The starting design was a nanobody that sat against a largely helical patch of its target, an ADP-ribose pyrophosphatase from Bacillaceae, with CDR2 on the helices and CDR3 reaching toward the neighbouring strands. All structures and binding outcomes described here were computed, and none was measured experimentally.

Target sequence: MKRYKVAVAVMVINAEDEFLLVKSRRGWEFPGGFIEDEEAIKDAAIREVKEESGINIELMKFLGLEQDIERTTCVFLFKGRPVSGKLTSSYETEDVGYYPLDEVMNMISIEHFKERIFRCLNDEEIPSIITR

Starting nanobody: QVQLVESGGGSVQAGGSLRLSCAASGYTLINNMVAWFRQAPGKGDERVAVILVKFGFTNYADSVKGRFTISQDNAKNTVYLQMNSLKPEDTALYYCASIEVKLSSESETNWGQGTQVTVSS

Folding the sequences together gives this model.
């Protein structure tokens, strides 16, 4: 029996218009992860960014929900900004950093992660529900 | 002296096609988003299509999806709107906008003056 899992991902953008990316086994991606038991979704978003990158953030906007039918996962996507902290990789992340849009588009290999960037730029279509 | 100039408007019968052009001078479009808007008489503006020029990501209004296609020709510094299967409801002033890509602050927008499209039944 498959049960849907809830995850969060955060597009963290600094004042220089750079994206916070973390490198996992899937490659470069936005920080995120599954919610924990009894955890509020927004708290999970802030926690995952801190755990994976060392950065404390403020959530700025809810961008939408992505449903992955095959993986039985719903991802809540947020836009955030850094407020404090120091870039630090974690056990689960090989690397972490801020990168401008041009570098990000070359670094991210999973196409629907690139669409998250376009969605952020395309305010009239957010929040969105994407099924894949 | 940044300018954005539309062309390709005109009159066409329902079911016909037109291709609009949005050409920039004084700057390049490659690092911007470009959107096509239309304003029908007595109605508010509708954004019908948008492209992130460098990377080719596009989005369309439901009203035109499947009929209109936005594309770019970077050598000509121009973005196009191919409009197929035109309906009388598509009659409007069509204008383009070049939108600076900014994520943490307000984007600056340069507007064209527009080109009229009239679709008769």
């Amino acid at each position: 029996m498959k049960r849907y899992k809830v995850a969060v991902a955060v597009m963290v953008i600094n004042a220089e218009d750079e994206f916070l990316l973390v490198k996992s086994r899937r490659g470069w991606e936005f920080p995120g992860g599954f919610i924990e038991d009894e955890e509020a979704i927004k708290d999970a978003a802030i926690r995952e960014v801190k755990e994976e990158s060392g950065i404390n953030i403020e959530l700025m906007k809810f961008l939408g929900l992505e449903q992955d039918i095959e993986r039985t996962t719903c991802v809540f996507l947020f836009k955030g900004r850094p407020v404090s902290g120091k870039l630090t990789s974690s056990y689960e992340t090989e690397d972490v950093g801020y990168y401008p849009l041009d570098e990000v588009m070359n670094m991210i290999s999973i196409e629907h992660f690139k669409e998250r960037i376009f969605r952020c730029l395309n305010d009239e279509e957010i929040p969105s529900i994407i099924t894949r | 002296q940044v300018q954005l100039v539309e062309s390709g408007g005109g009159s066409v019968q329902a079911g016909g096609s037109l291709r609009l052009s949005c050409a920039a001078s004084g700057y390049t479009l490659i690092n911007n988003m470009v959107a096509w808007f239309r304003q029908a008489p007595g109605k508010g503006d509708e954004r019908v299509a948008v492209i992130l020029v460098k990377f080719g990501f596009t989005n369309y209004a439901d009203s035109v999806k499947g009929r209109f296609t936005i594309s770019q020709d970077n050598a000509k510094n121009t973005v196009y709107l191919q409009m197929n299967s035109l309906k009388p409801e598509d009659t409007a002033l069509y204008y383009c906008a070049s939108i600076e890509v900014k994520l943490s602050s307000e984007s600056e927008t340069n507007w064209g003056q527009g080109t009229q499209v009239t679709v008769s039944s």

Residues are numbered sequentially along each chain, without an antibody scheme. In CDR2, Leu52, Phe55 and Phe57 covered a mostly nonpolar target surface made of Leu101, Met105, Lys114, Phe118 and Leu121. In CDR3, Leu103 lay among the target's Ile13, Asp17, Phe19 and Leu121, while Ser104 hydrogen-bonded to Asp17. The binder's Lys54 and framework Arg47 formed salt bridges with target Asp102 and Glu124, respectively.

The first trial, F55W in CDR2, left predicted affinity about the same. Phenylalanine had rested on the target's Leu101 and Met105, and tryptophan kept Met105 while exchanging Leu101 for Asp102. The larger ring seemed to shift the contact without adding to it, so the starting sequence remained the working design.

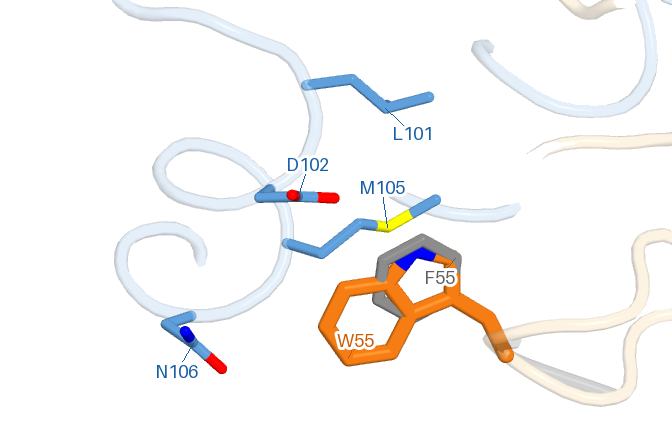
F55W beside target Leu101, Asp102, Met105 and Asn106, with the old side chain in gray, the new one in orange and target residues in blue. These views use one predicted model apiece and draw its polar contacts as dashes; the text counts only contacts that most of the models share.

Trial 2, F57L+L103F, was predicted to strengthen binding. Leu57 kept only target Phe118 from the contacts of the ring it replaced, and the binder's Met33 also came to touch Phe118. Phe103 retained the leucine's neighbours and its backbone hydrogen bonds to target Asp17 and Lys79, and extended to Leu101, Ile117 and Cys120. Better filling of that hydrophobic pocket was a plausible benefit, although this trial could not separate the two substitutions. Both entered the working design.

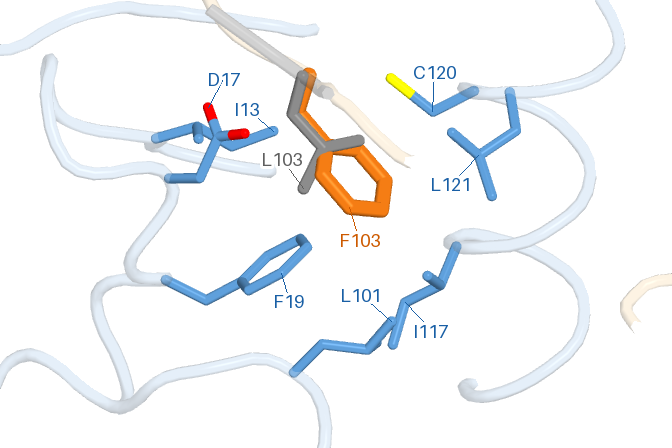
L103F among target Ile13, Asp17, Phe19, Leu101, Ile117, Cys120 and Leu121.

With F103S in trial 3, the modelled interface deteriorated sharply. The variant had no reliable placement on the target, so its contacts could not be read. A small polar serine presumably left the phenylalanine's pocket mostly empty, and Phe103 stayed.

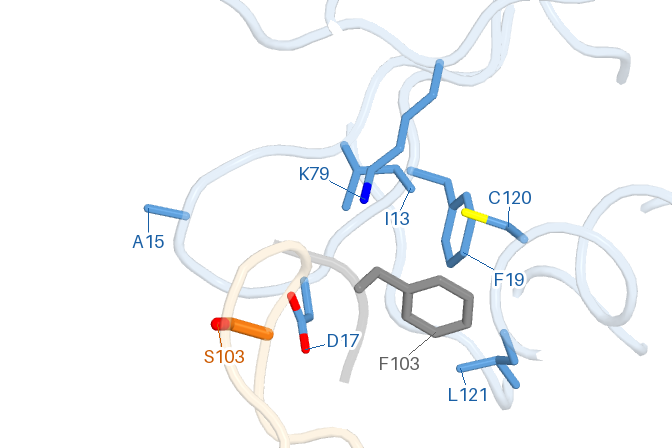
F103S laid onto the earlier design's pose, near target Ile13, Phe19, Cys120 and Leu121.

Predicted affinity was lower for S104L in trial 4. Serine had hydrogen-bonded to the backbone of target Ala15 and, through both side chain and backbone, to Asp17. Leucine replaced these bonds with a nonpolar contact to Ile13, while the binder's Leu57 picked up target Met105. The added packing apparently did not repay the lost hydrogen bonds, and the substitution was dropped.

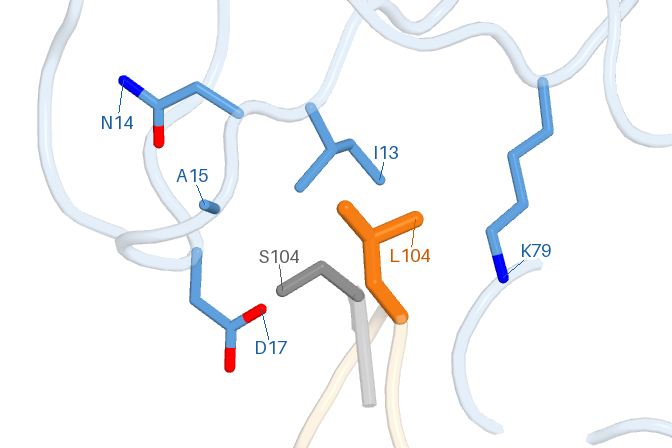
S104L beside target Ile13, Asn14, Ala15, Asp17 and Lys79.

Trial 5 introduced L52Y in CDR2 and was predicted to weaken binding. Tyrosine kept the leucine's contacts with target Phe118 and Leu121 and added Leu101, so the contacts alone did not explain the loss. A rigid ring with a hydroxyl may have suited this nonpolar spot less well. Leucine was retained.

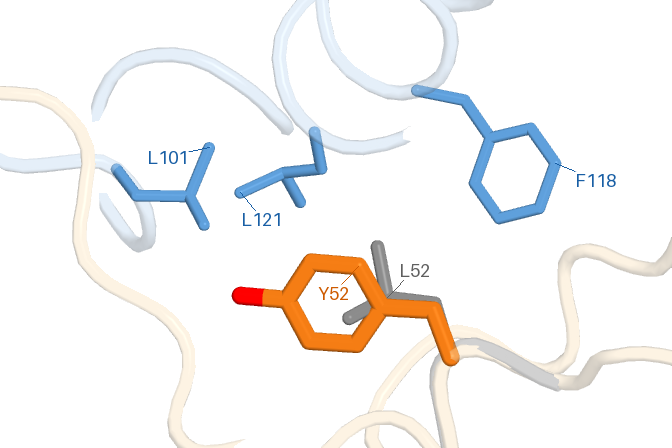
L52Y against target Leu101, Phe118 and Leu121.

Trial 6 combined K54F+F103D, and predicted affinity was far lower. No dependable binding geometry emerged. The first substitution removed the charge that had paired with target Asp102, and the second put a carboxylate, which is costly to bury, at the position facing the hydrophobic pocket. The earlier serine result made position 103 a likely culprit, but the effects were not separated. Neither substitution was kept.

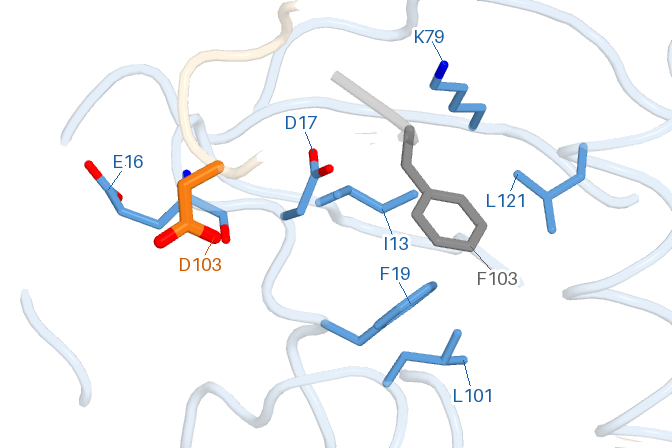
F103D laid onto the earlier design's pose, near target Ile13, Asp17, Phe19, Leu101 and Leu121.

The modelled interface improved with I99K in trial 7. Isoleucine at this CDR3 position had made no consistent contact, whereas lysine reached the backbone of target Leu121 and formed a hydrogen bond. Its length and terminal amine probably let it engage a carbonyl that isoleucine could not. Elsewhere, the binder's Leu57 gained target Lys114 and its Met33 lost target Phe118. Lys99 joined the working design.

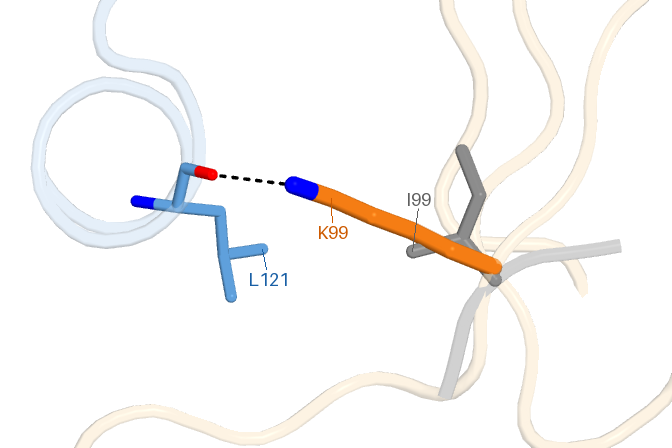
I99K next to target Leu121.

T58M, in trial 8, made no appreciable difference to predicted binding. Threonine and methionine at this CDR2 position both only grazed target Phe118, suggesting that the longer side chain had little to engage. Thr58 stayed.

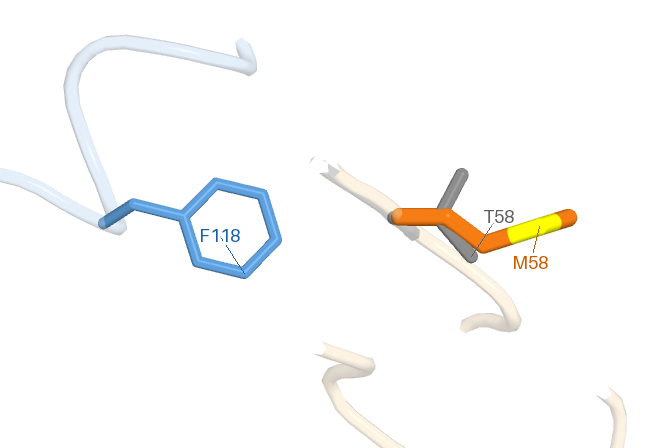
T58M next to target Phe118.

In trial 9, F103W was predicted to weaken binding greatly. Tryptophan touched the same target residues as phenylalanine and kept the backbone hydrogen bonds, although the neighbouring Ser104 lost its bond to target Ala15. So small a change in contacts hardly accounted for the outcome. The indole may have been too bulky for the pocket, and it was not adopted.

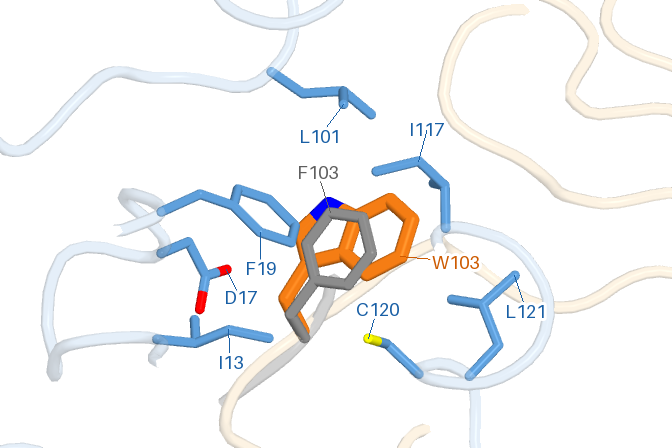
F103W among target Ile13, Asp17, Phe19, Leu101, Ile117, Cys120 and Leu121.

Predicted affinity held roughly steady with F55L in trial 10. Leucine covered target Leu101, Asp102 and Met105, as phenylalanine did in the working design, so an aromatic ring appeared unnecessary here. The binder's Lys54 salt bridge and the bond from Ser104 to target Ala15 disappeared at no evident cost. The working design kept Phe55.

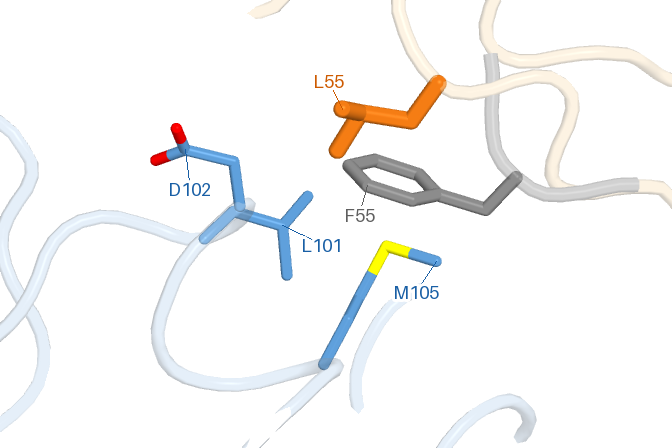
F55L against target Leu101, Asp102 and Met105.

Trial 11 tested F103Y, and the modelled interface deteriorated markedly. Tyrosine kept the backbone bonds and most pocket contacts but no longer packed against target Asp17, while the binder's Ser104 gained packing on target Ala15. These shifts explained little. Because tyrosine differs only by a hydroxyl, the likely problem was extra length or a buried polar group in a snug nonpolar site. Phe103 was retained.

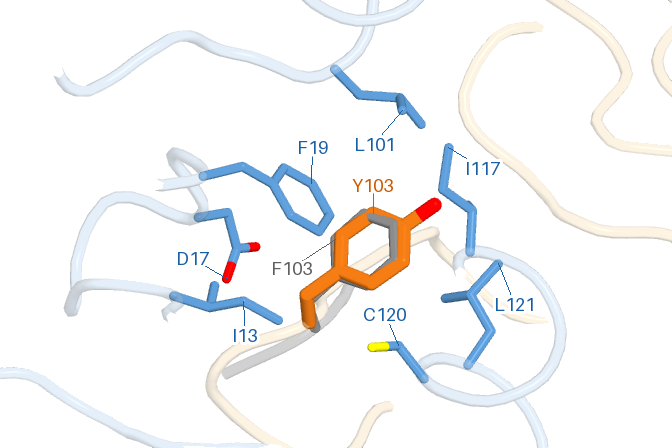
F103Y among target Ile13, Asp17, Phe19, Leu101, Ile117, Cys120 and Leu121.

L57Y lowered predicted affinity in trial 12. Leucine had by then settled across target Met105, Lys114 and Phe118, but tyrosine touched only Phe118. The larger side chain thus reached less of the helical surface, which suggested a poorer shape match. The binder's Ser104 again gained packing on target Ala15, and the variant was set aside.

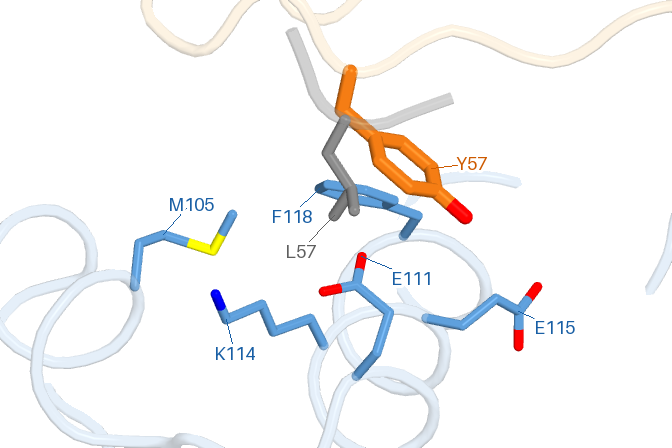
L57Y near target Met105, Glu111, Lys114, Glu115 and Phe118.

In trial 13, V50I left the modelled interface about as good as before. Either CDR2 side chain leaned on target Phe118. The binder's Arg47 gained a salt bridge to target Glu124, while its Val101 lost contact with target Leu121. With no net benefit from the extra carbon, Val50 remained.

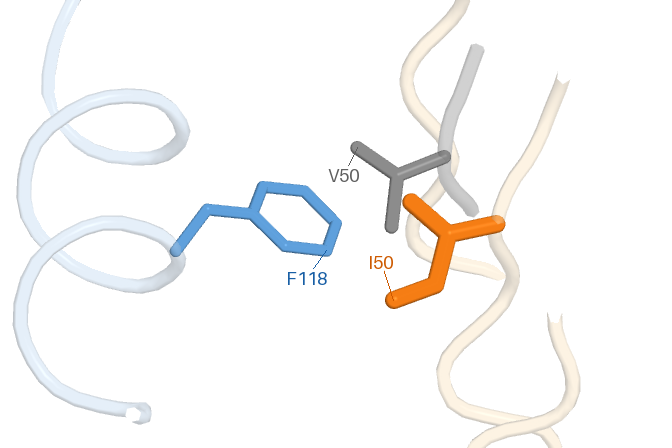
V50I against target Phe118.

Trial 14, the reversion L57F, was predicted to weaken binding. Both residues touched target Met105, Lys114 and Phe118, so their own contacts gave no explanation. Elsewhere, the binder's Phe55 lost target Asp102 and its Ser104 gained packing on target Ala15. Together with the tyrosine result, this suggested that a branched aliphatic side chain fitted better than a flat ring. It also isolated one half of trial 2, showing that Leu57 helped in this background, and leucine stayed.

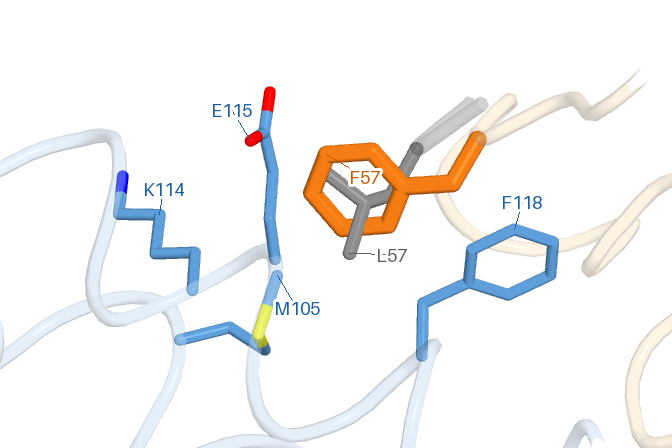
L57F near target Met105, Lys114, Glu115 and Phe118.

Predicted affinity was higher with M33E in trial 15. This CDR1 position gave up packing on target Leu121 for a hydrogen bond to Asn122, whose amide is a suitable donor for a carboxylate. The binder's Arg47 and Lys99 also bonded to Asn122 in this design, so the gain may have come from a polar network around it. The Lys54 salt bridge and the bond from Ser104 to target Ala15 were lost. Glu33 was carried forward.

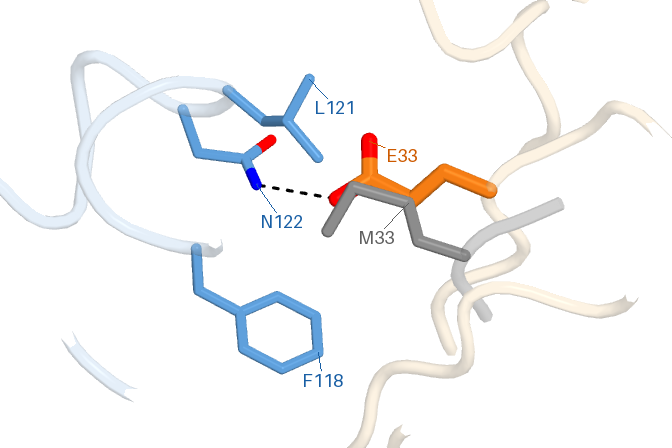
M33E beside target Phe118, Leu121 and Asn122.

Trial 16 paired K99M+S104I, and the modelled interface deteriorated. Methionine lost the lysine's hydrogen bonds to target Leu121 and Asn122 and found no lasting replacement. Isoleucine kept the backbone bond to target Asp17 but traded the side-chain bond for packing on Ile13 and Met60. The binder's Glu33 and Arg47 also lost their bonds to Asn122, and its Leu52 came away from Leu121. Both substitutions removed polar contacts, so either could have been responsible, and neither was kept.

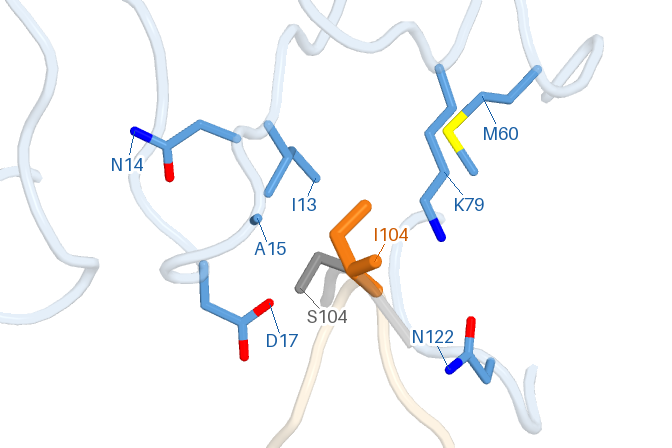
S104I near target Ile13, Ala15, Asp17, Met60 and Lys79.

F55Y in trial 17 had little effect on predicted affinity. Tyrosine lay on the same target residues, Leu101, Asp102 and Met105, consistent with a fairly open site that had room for a hydroxyl. The working design was unchanged.

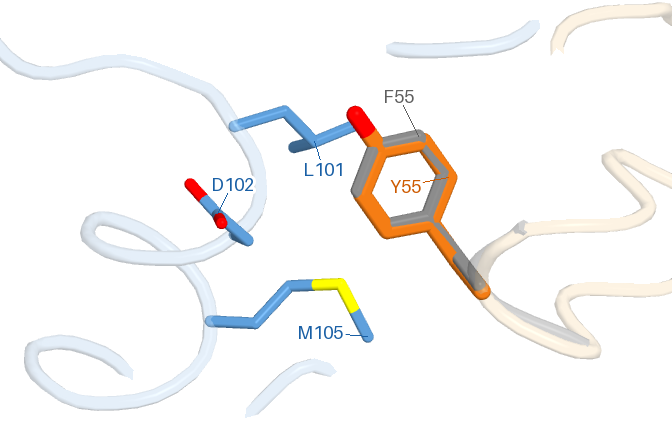
F55Y against target Leu101, Asp102 and Met105.

In trial 18, L52S was predicted to weaken binding severely. Leucine had bridged target Phe118 and Leu121, and the serine variant could not be positioned with confidence. Losing nonpolar bulk over those residues was the probable cause. Since tyrosine had also fared worse, the site seemed to call for a medium-sized hydrophobic side chain, and Leu52 stayed.

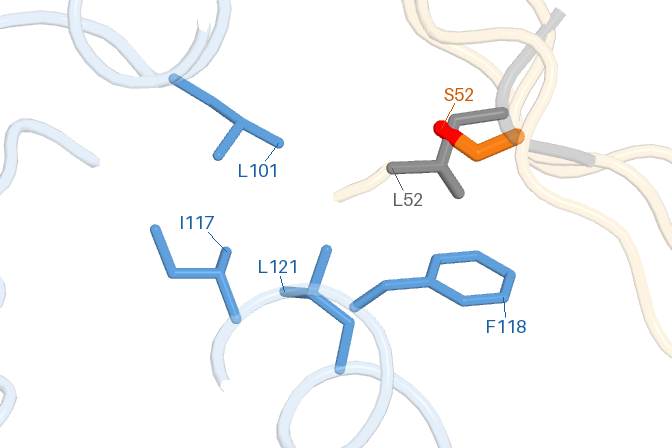
L52S near target Leu101, Ile117, Phe118 and Leu121.

The best design overall was the one from trial 15, carrying M33E+F57L+I99K+L103F. Its interface was modelled with confidence, and its predicted affinity was far higher than that of the starting nanobody.

Final sequence: QVQLVESGGGSVQAGGSLRLSCAASGYTLINNEVAWFRQAPGKGDERVAVILVKFGLTNYADSVKGRFTISQDNAKNTVYLQMNSLKPEDTALYYCASKEVKFSSESETNWGQGTQVTVSS

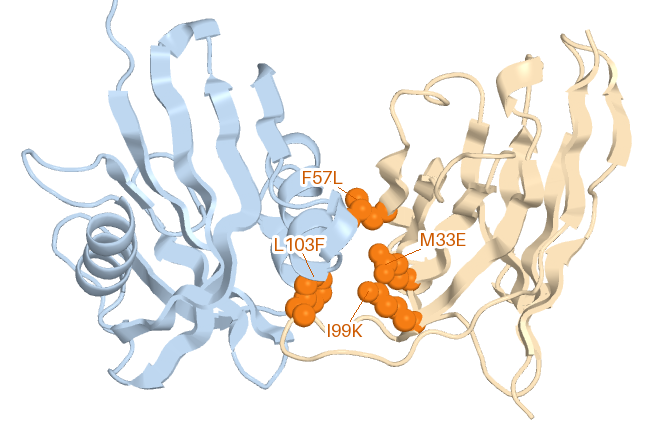
The final complex, with the target in pale blue, the binder in pale orange and the side chains that differ from the start as orange spheres.

The predictions favored a closely fitted hydrophobic core with specific hydrogen bonds beside it. At binder position 103 they favored phenylalanine, with its ring in the pocket lined by target Ile13, Phe19, Leu101, Ile117, Cys120 and Leu121 and its backbone bonded to Asp17 and Lys79. Leucines at binder positions 52 and 57 best suited the surface around target Phe118. Among polar residues, the binder's Glu33 and Lys99 were preferred around target Asn122 and the Leu121 backbone, and its Ser104 beside target Asp17. Position 55 accepted leucine or any aromatic tried, and the substitutions at 50 and 58 were neutral. The changes to avoid, by these predictions, were small, polar or larger side chains at 103, serine or tyrosine at 52, aromatic rings at 57, and trading the hydrogen bonds of CDR3 for nonpolar bulk.